The target is a plasmid stabilization protein from Flavobacteriaceae; the sequence used may be only one domain of it. The binder is a nanobody of 122 residues, numbered sequentially along the chain rather than by an antibody scheme.

Target sequence: MEEQSSYLVEITSKAEQYYWSLLVHLYENHSIESANKKSDEIIALAMSLNVNPQRGSLEEDLAHFNKEFRSLIYRITKRKTVKIIYLIDELTNKVYVTDFFATLMNPDRKKKRS
Starting binder sequence: QVQLQESGGGSVQAGGSLTLSCAASGYTKNIYLMGWFRQAPGKENEGVAAIFVRSGITTYADSVKGRFTISRDNAKDTVYLRMNSLKPEDTAIYYCASINLDRGELGAVHYWGQGTQVTVSS

Here is the predicted structure of the unmutated complex.
């Protein structure tokens, strides 16, 4: 429906590099069919933030940047997830996706990426 | 729907160069990323290089940095992989791939080309 979209979703240059690294990982560790599905679902989930981006959980470990980071979670496997980390700019009605962060990776990398 | 057609593969001696092309046709307006993967016999599928269409950002596997360059001709919806200083380890089938963002609720769609063989002899 046309009234669903109230935000423009922008993926930052750094987030794109992280998304590519994630794609490489998926094709190295999953069947081609599974990697295709997962890669498509991850980017589609990020783009879905054009509607109701307030639904994502607040990222408390990023609060020291004086910005309100949020995340959505995509489950790759039972033990591996990807956080789609983003900011909402209500003045411009934009959502900035800043990271695709795989869980069980180094938490200090997430803090540096913002 | 999108079709991807690779060309430019072939045989070359170590140290040589080749340029691969991937032409996208059909409904190409929503291409988000185009890139190259390769698969050698007995090995996993390896991401080689990609270009993000809107931002122009390029990225490379460590094994090809400094030797390979990805570029895009926006007017023709064509991506090129210029491969210099080729090594026997670069021998593989090279596949072009795209991820297209769909408008509305359909999400994202993946497309693959049929592949083009690159053989590097010592």
């Amino acid at each position: 429906m046309e009234e669903q979209s109230s935000y423009l979703v922008e993926i930052t240059s750094k987030a794109e590099q992280y998304y590519w690294s994630l794609l490489v990982h998926l094709y190295e560790n999953h069947s081609i069919e599974s990697a295709n599905k997962k890669s498509d679902e991850i980017i589609a989930l990020a783009m879905s933030l054009n509607v109701n981006p307030q639904r994502g959980s607040l990222e408390e470990d990023l609060a020291h940047f004086n910005k309100e980071f949020r995340s959505l979670i995509y489950r790759i496997t039972k033990r591996k997830t990807v956080k789609i980390i983003y900011l909402i700019d209500e003045l411009t009605n934009k959502v900035y996706v800043t990271d695709f962060f795989a869980t069980l990776m180094n938490p200090d990398r997430k803090k540096k990426r913002s | 729907q999108v079709q991807l057609q690779e060309s430019g593969g072939g045989s070359v001696q170590a140290g040589g160069s080749l340029t691969l092309s991937c032409a996208a046709s059909g409904y190409t307006k929503n291409i988000y990323l185009m890139g190259w993967f390769r698969q050698a016999p007995g090995k996993e599928n390896e991401g080689v290089a990609a270009i993000f269409v809107r931002s122009g950002i390029t990225t490379y596997a460590d094994s090809v940095k400094g030797r390979f360059t990805i570029s895009r001709d926006n007017a023709k919806d064509t991506v090129y992989l210029r491969m210099n200083s080729l090594k026997p380890e670069d021998t593989a089938i090279y596949y072009c791939a795209s991820i297209n963002l769909d408008r509305g609720e359909l999400g994202a769609v993946h497309y693959w080309g049929q592949g083009t063989q690159v053989t590097v002899s010592s």

The site is mostly helical. Target residues Tyr19, Trp20, Leu23, Tyr27, Ile43 and Met47 give it a greasy, partly aromatic surface, with Val9 and Ile11 contributed by strands. Glu16 and Asp40 add negative charge, and Asn36 and Ser39 add polar groups. In the starting model, all three binder loops (CDR1, CDR2 and CDR3) reached this surface, helped by a few framework residues.

Structures and rankings alike come from computation, and no effect described here has been checked at the bench. "The template" means the best-ranked design so far, on which each candidate was built and against which it was compared.

## Candidate 1: I57S, V109S

Ile57, in CDR2, lay against target Ser13, while Val109, in CDR3, only grazed Asp40. The pair ranked better than the starting design and became the template. Ser57 now hydrogen-bonded to target Glu16, and Ser109 still just grazed Asp40. A small polar side chain probably suits the spot beside an acid, but the two substitutions were not separated.

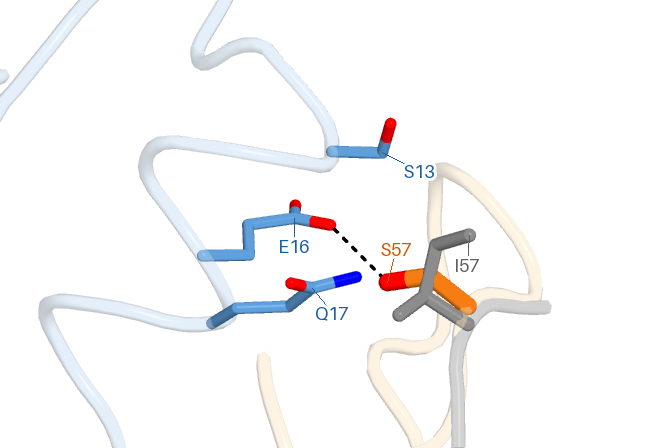
I57S in close-up, with the old side chain in gray, the new one in orange and target residues Ser13, Glu16 and Gln17 in blue. Throughout, dashed lines are the polar contacts of just the one model drawn; only those that persist from model to model count as bonds in the text.

## Candidate 2: A50P, L101I

Ala50, in CDR2, touched target Trp20; Leu101, in CDR3, sat against Ile43 and Met47. With both substitutions the modelled interface improved, and this design became the new template. Pro50 and Ile101 kept those same contacts. Elsewhere, binder Arg103 gained contact with Met47 and a hydrogen bond to the backbone of Val9, while Ser57 lost its bond to Glu16. The gain may owe more to Arg103 than to the substituted positions, though the contacts cannot settle it.

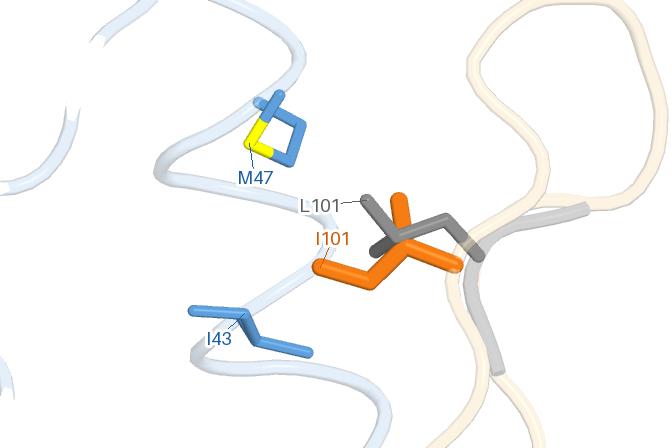
L101I beside target residues Ile43 and Met47.

## Candidate 3: F52L, S55L, S57L, T59I

All four positions are in CDR2. Phe52 rested on target Glu16 and Tyr19, Ser55 hydrogen-bonded to Glu16, Ser57 brushed Ser13, Glu16 and Gln17, and Thr59 met Trp20. This candidate ranked far worse, and the template stayed. The model could not place the variant reliably, so there are no new contacts to read. One likely factor is the swap of polar side chains for greasy ones near Glu16, but no single substitution can be blamed.

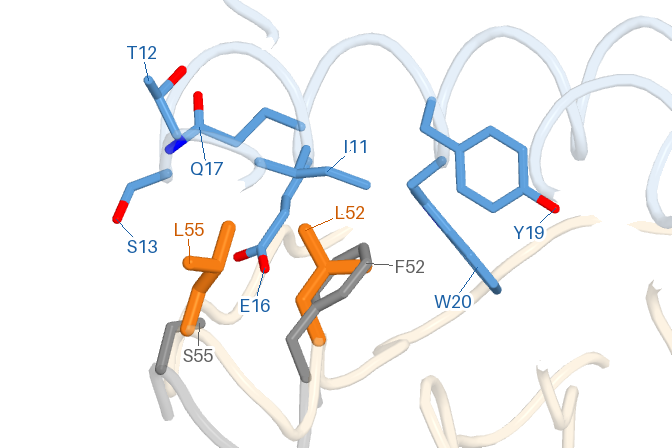
F52L and S55L laid onto the earlier design's pose, near target residues Ile11, Thr12, Ser13, Glu16, Gln17, Tyr19 and Trp20.

## Candidate 4: Y32L, G35D, A108S, S109T

In CDR1, Tyr32 covered target Ile11, Tyr19 and Ile43, and Gly35 sat close to Trp20. In CDR3, Ala108 touched Asp40 and Ser109 grazed it. The set was predicted to be severely harmful, so the template was kept. Leu32 held on to Ile43 alone. Asp35 and Ser108 formed hydrogen bonds to Trp20 and Asp40, yet these did not compensate. Losing the aromatic ring at position 32 is a plausible cause, with the other changes as possible contributors.

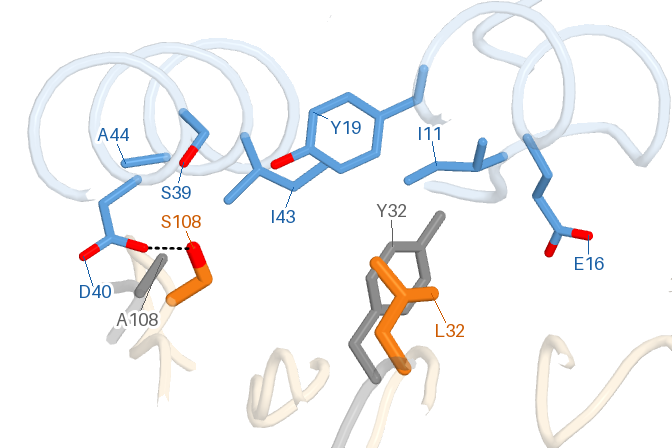
Y32L and A108S near target residues Ile11, Glu16, Tyr19, Ser39, Asp40, Ile43 and Ala44.

## Candidate 5: I99L, R103I

Ile99, in CDR3, made light contact with target Tyr19, Leu23, Ser39, Asp40 and Ile43. Arg103 lay along Met47 and hydrogen-bonded to the backbone of Val9. The candidate ranked worse, leaving the template in place. Leu99 settled on Ile43, and Ile103 kept Met47 but could not replace the hydrogen bond. That missing polar link may explain part of the drop; the share due to I99L is unknown.

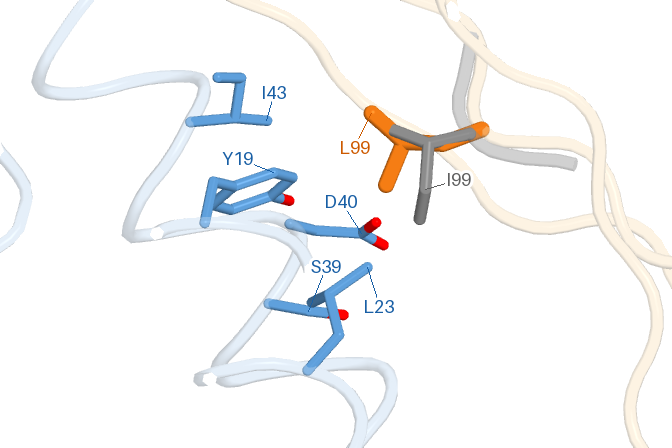
I99L among target residues Tyr19, Leu23, Ser39, Asp40 and Ile43.

## Candidate 6: L33F, I99L

Leu33, in CDR1, touched target Tyr19, and Ile99 made the same light contacts as before. The modelled interface deteriorated, and the template did not change. Phe33 turned to Trp20 and Leu23, Leu99 to Tyr19, while binder Tyr32 lost both Tyr19 and Ile43. The larger ring at position 33 may have crowded its neighbour, although I99L changed alongside it.

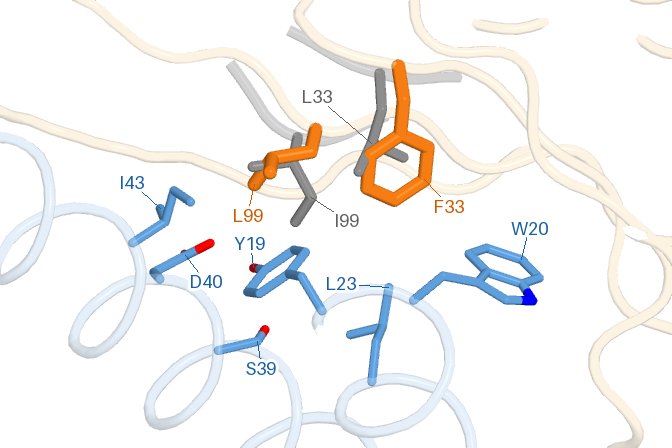
L33F and I99L with target residues Tyr19, Trp20, Leu23, Ser39, Asp40 and Ile43.

## Candidate 7: G35R, I99M

Gly35 sat close to target Trp20, and Ile99 lightly touched its usual group of residues. By the model, this pair was much less likely to bind, so the template stood. Arg35 gained contact with Trp20 and a hydrogen bond to Tyr27, and Met99 met Tyr19, Ser39 and Ile43. Even so, binder Leu33 lost Tyr19 and His110 lost its bond to Asn36. A long, charged side chain in place of glycine probably disturbed the surrounding fit.

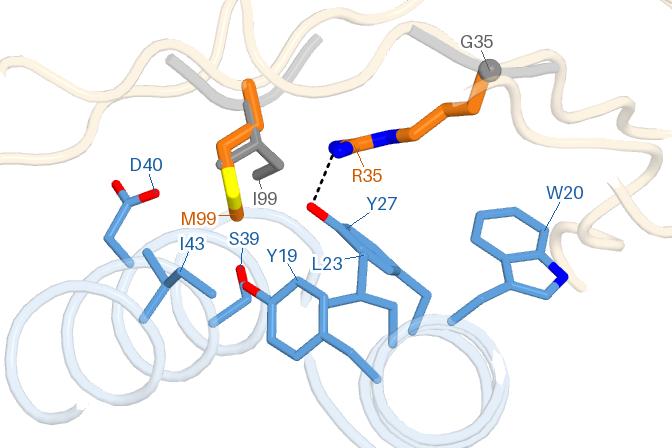
G35R and I99M near target residues Tyr19, Trp20, Leu23, Tyr27, Ser39, Asp40 and Ile43.

## Candidate 8: Y32H, F52L

Tyr32 covered target Ile11, Tyr19 and Ile43; Phe52 sat on Glu16 and Tyr19. Together the substitutions ranked far worse, and the template carried on unchanged. Neither new side chain had a dependable position, so contacts offer no explanation. Both changes reduce aromatic surface, which is a reasonable suspicion but not a proven cause.

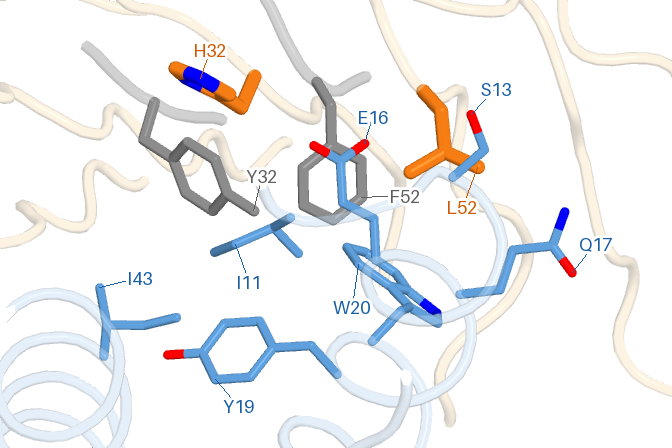
Y32H and F52L beside target residues Ile11, Ser13, Glu16, Gln17, Tyr19, Trp20 and Ile43.

## Candidate 9: P50A, S57V

Pro50 touched target Trp20, and Ser57 brushed Ser13, Glu16 and Gln17. The two substitutions were predicted to be harmless: the rank was about the same, and the template was retained. Ala50 still met Trp20, and Val57 lay against Ser13. A small side chain seems to be enough at either position, and the hydroxyl of Ser57 looks dispensable here.

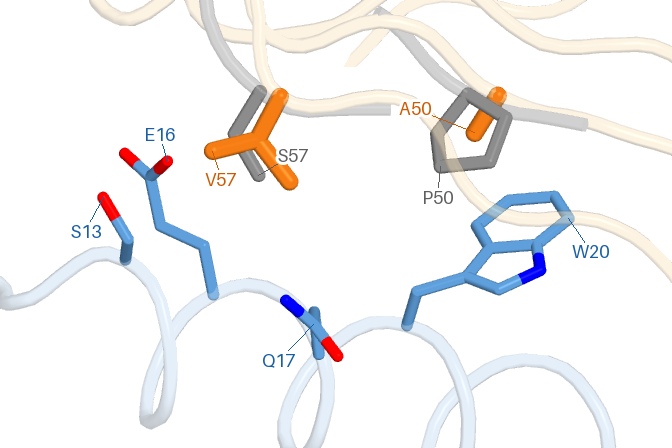
P50A and S57V near target residues Ser13, Glu16, Gln17 and Trp20.

## Candidate 10: L33R, H110Y

Leu33 rested on target Tyr19. His110, in CDR3, both touched and hydrogen-bonded to Asn36 and Asp40. The candidate ranked far worse, and the template remained. No trustworthy placement emerged for either new residue. Putting a positive charge where leucine met a greasy, aromatic surface is one probable problem, but H110Y may have added to it.

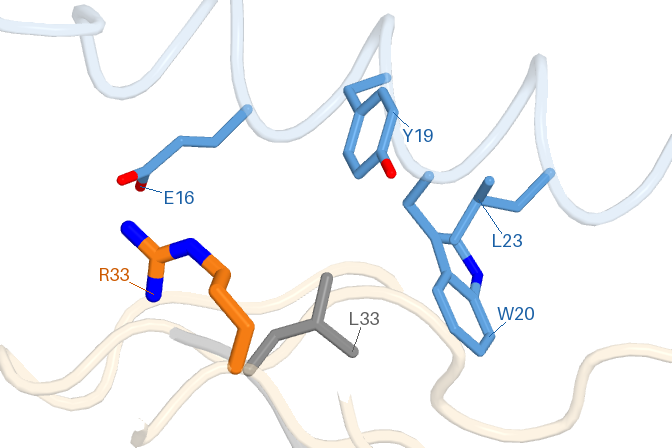
L33R laid onto the earlier design's pose, with target residues Glu16, Tyr19, Trp20 and Leu23.

## Candidate 11: R103Y, A108Q

Arg103 touched target Met47 and hydrogen-bonded to the backbone of Val9; Ala108 touched Asp40. The computed rank hardly moved, so the template was kept. Tyr103 stayed on Met47 without the Val9 bond, and Gln108 only grazed Asp40. The backbone of binder Ser109 gained a hydrogen bond to Asp40, which may have offset the loss.

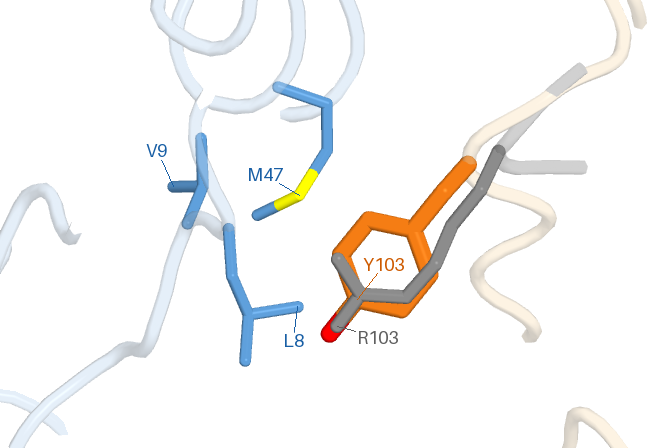
R103Y beside target residues Leu8, Val9 and Met47.

## Candidate 12: F52W, I99L

Phe52 sat on target Glu16 and Tyr19, and Ile99 lightly touched several residues around Leu23 and Ile43. The pair was predicted to be strongly harmful, and the template held. Trp52 reached Glu16 and Trp20, and Leu99 met Tyr19 and Ile43, but binder Tyr32 and Leu33 lost contacts with the target. Tryptophan may simply be too large at position 52, though I99L clouds the reading.

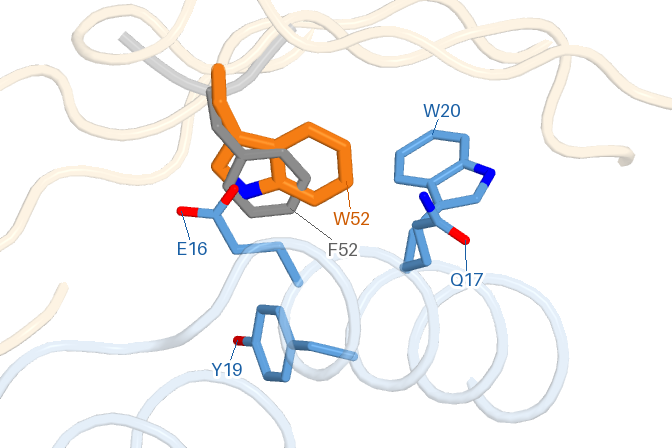
F52W with target residues Glu16, Gln17, Tyr19 and Trp20.

## Candidate 13: Y32I, P50Y

Tyr32 covered target Ile11, Tyr19 and Ile43, while Pro50 touched Trp20. This candidate ranked far worse, and the template was unchanged. The model gave no reliable placement for Ile32 or Tyr50. Position 32 lost its ring and position 50 gained a bulky one; either could be responsible.

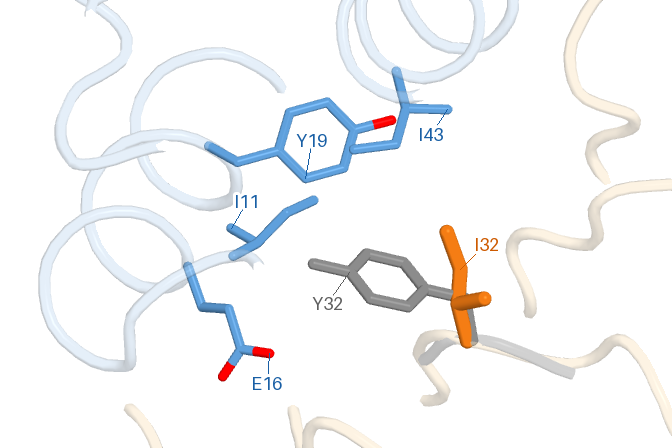
Y32I laid onto the earlier design's pose, near target residues Ile11, Glu16, Tyr19 and Ile43.

## Candidate 14: L33F, G35S, F52L, S55M

Leu33 touched target Tyr19, Gly35 sat near Trp20, Phe52 met Glu16 and Tyr19, and Ser55 hydrogen-bonded to Glu16. By the model, the set was far less likely to bind, and the template stayed. The new side chains could not be placed with confidence. Removing the hydroxyl that paired with Glu16 is one likely cost among four entangled changes.

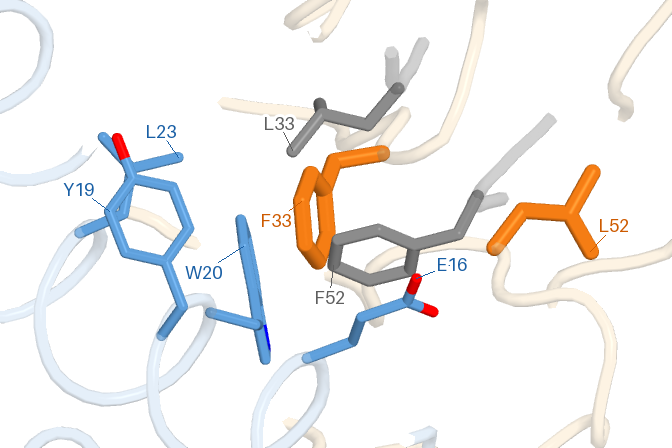
L33F and F52L near target residues Glu16, Tyr19, Trp20 and Leu23.

## Candidate 15: F52A, S55P

Phe52 sat on target Glu16 and Tyr19, and Ser55 hydrogen-bonded to Glu16. The modelled interface deteriorated sharply, so the template was retained. Ala52 just reached Glu16, and Pro55 grazed Ser13. Losing both the ring and the hydrogen bond probably left this part of CDR2 weakly anchored, in the model's view.

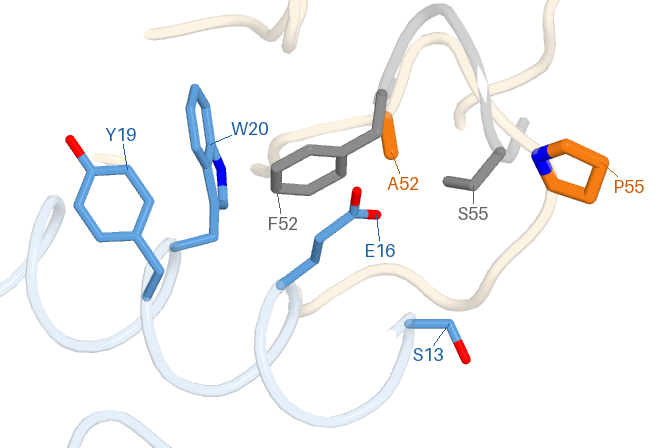
F52A and S55P with target residues Ser13, Glu16, Tyr19 and Trp20.

## Candidate 16: A108K, H110N

Ala108 touched target Asp40; His110 touched and hydrogen-bonded to both Asn36 and Asp40. The candidate ranked worse, and the template stood. Lys108 merely grazed Asp40 despite its opposite charge. Asn110 bonded to Ser39 and to the backbone of Asn36 but no longer engaged Asp40, a loss that may account for the result.

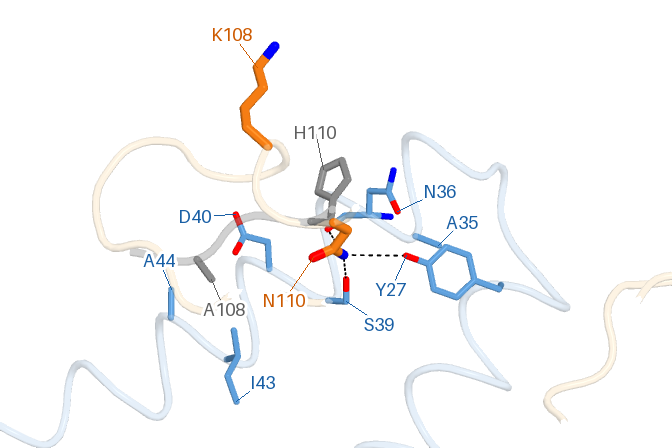
A108K and H110N among target residues Tyr27, Ala35, Asn36, Ser39, Asp40, Ile43 and Ala44.

## Candidate 17: Y32W, G107R, A108G, H110S

Tyr32 covered target Ile11, Tyr19 and Ile43. Gly107 had no steady contact, Ala108 touched Asp40, and His110 engaged Asn36 and Asp40. The combination ranked better and replaced the template. Trp32 kept all three partners and added contact and a hydrogen bond with Glu16. Arg107 and Gly108 made only light contacts, while Ser110 stayed on Asn36 and bonded to Asp40 through both side chain and backbone. A larger aromatic surface at position 32 is a likely contributor, but the four changes were not tested apart.

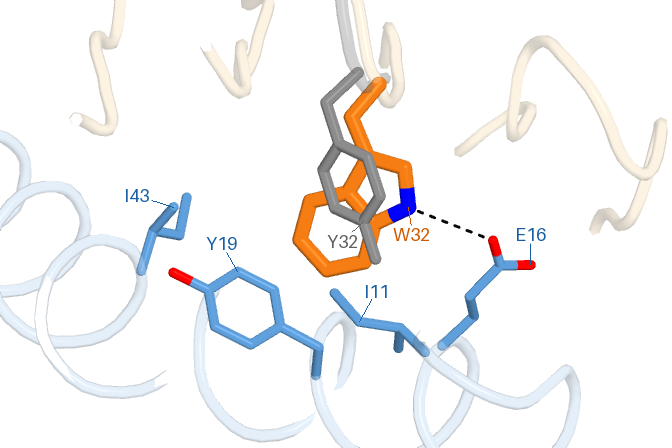
Y32W beside target residues Ile11, Glu16, Tyr19 and Ile43.

## The resulting design

This last candidate was the best overall, and it ranked far better than the starting design.

Final binder sequence: QVQLQESGGGSVQAGGSLTLSCAASGYTKNIWLMGWFRQAPGKENEGVAPIFVRSGSTTYADSVKGRFTISRDNAKDTVYLRMNSLKPEDTAIYYCASINIDRGELRGSSYWGQGTQVTVSS

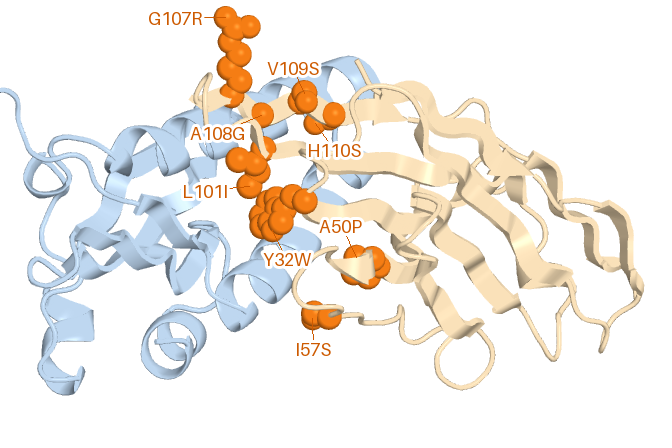
The whole final complex, with the target in pale blue, the binder in pale orange and the side chains that differ from the start as orange spheres.

## What this target wants from a binder

The predictions favor a broad aromatic side chain at binder position 32, over target Ile11, Tyr19 and Ile43. Tyrosine served well and tryptophan came with a gain, whereas every set containing leucine, histidine or isoleucine there fell far behind. Phenylalanine is the safest choice at position 52: leucine, alanine and tryptophan all appeared in failing sets. Serine at position 55 offers Glu16 a hydrogen bond, and no replacement was tolerated, though position 52 always changed with it.

Leu33, Gly35 and Ile99 are also best left alone on this evidence, which comes only from combined changes. Bulk or charge at 33 and 35 is a particular risk. Small side chains suit position 50 against Trp20, and position 57 accepts serine or valine. In CDR3, Ile101 fits the greasy patch of Ile43 and Met47. Position 103 should keep touching Met47, with arginine or tyrosine both acceptable, and position 110 should keep its link to Asp40, as histidine and serine do. Extra contacts alone are a poor guide, since several candidates gained some and still ranked lower.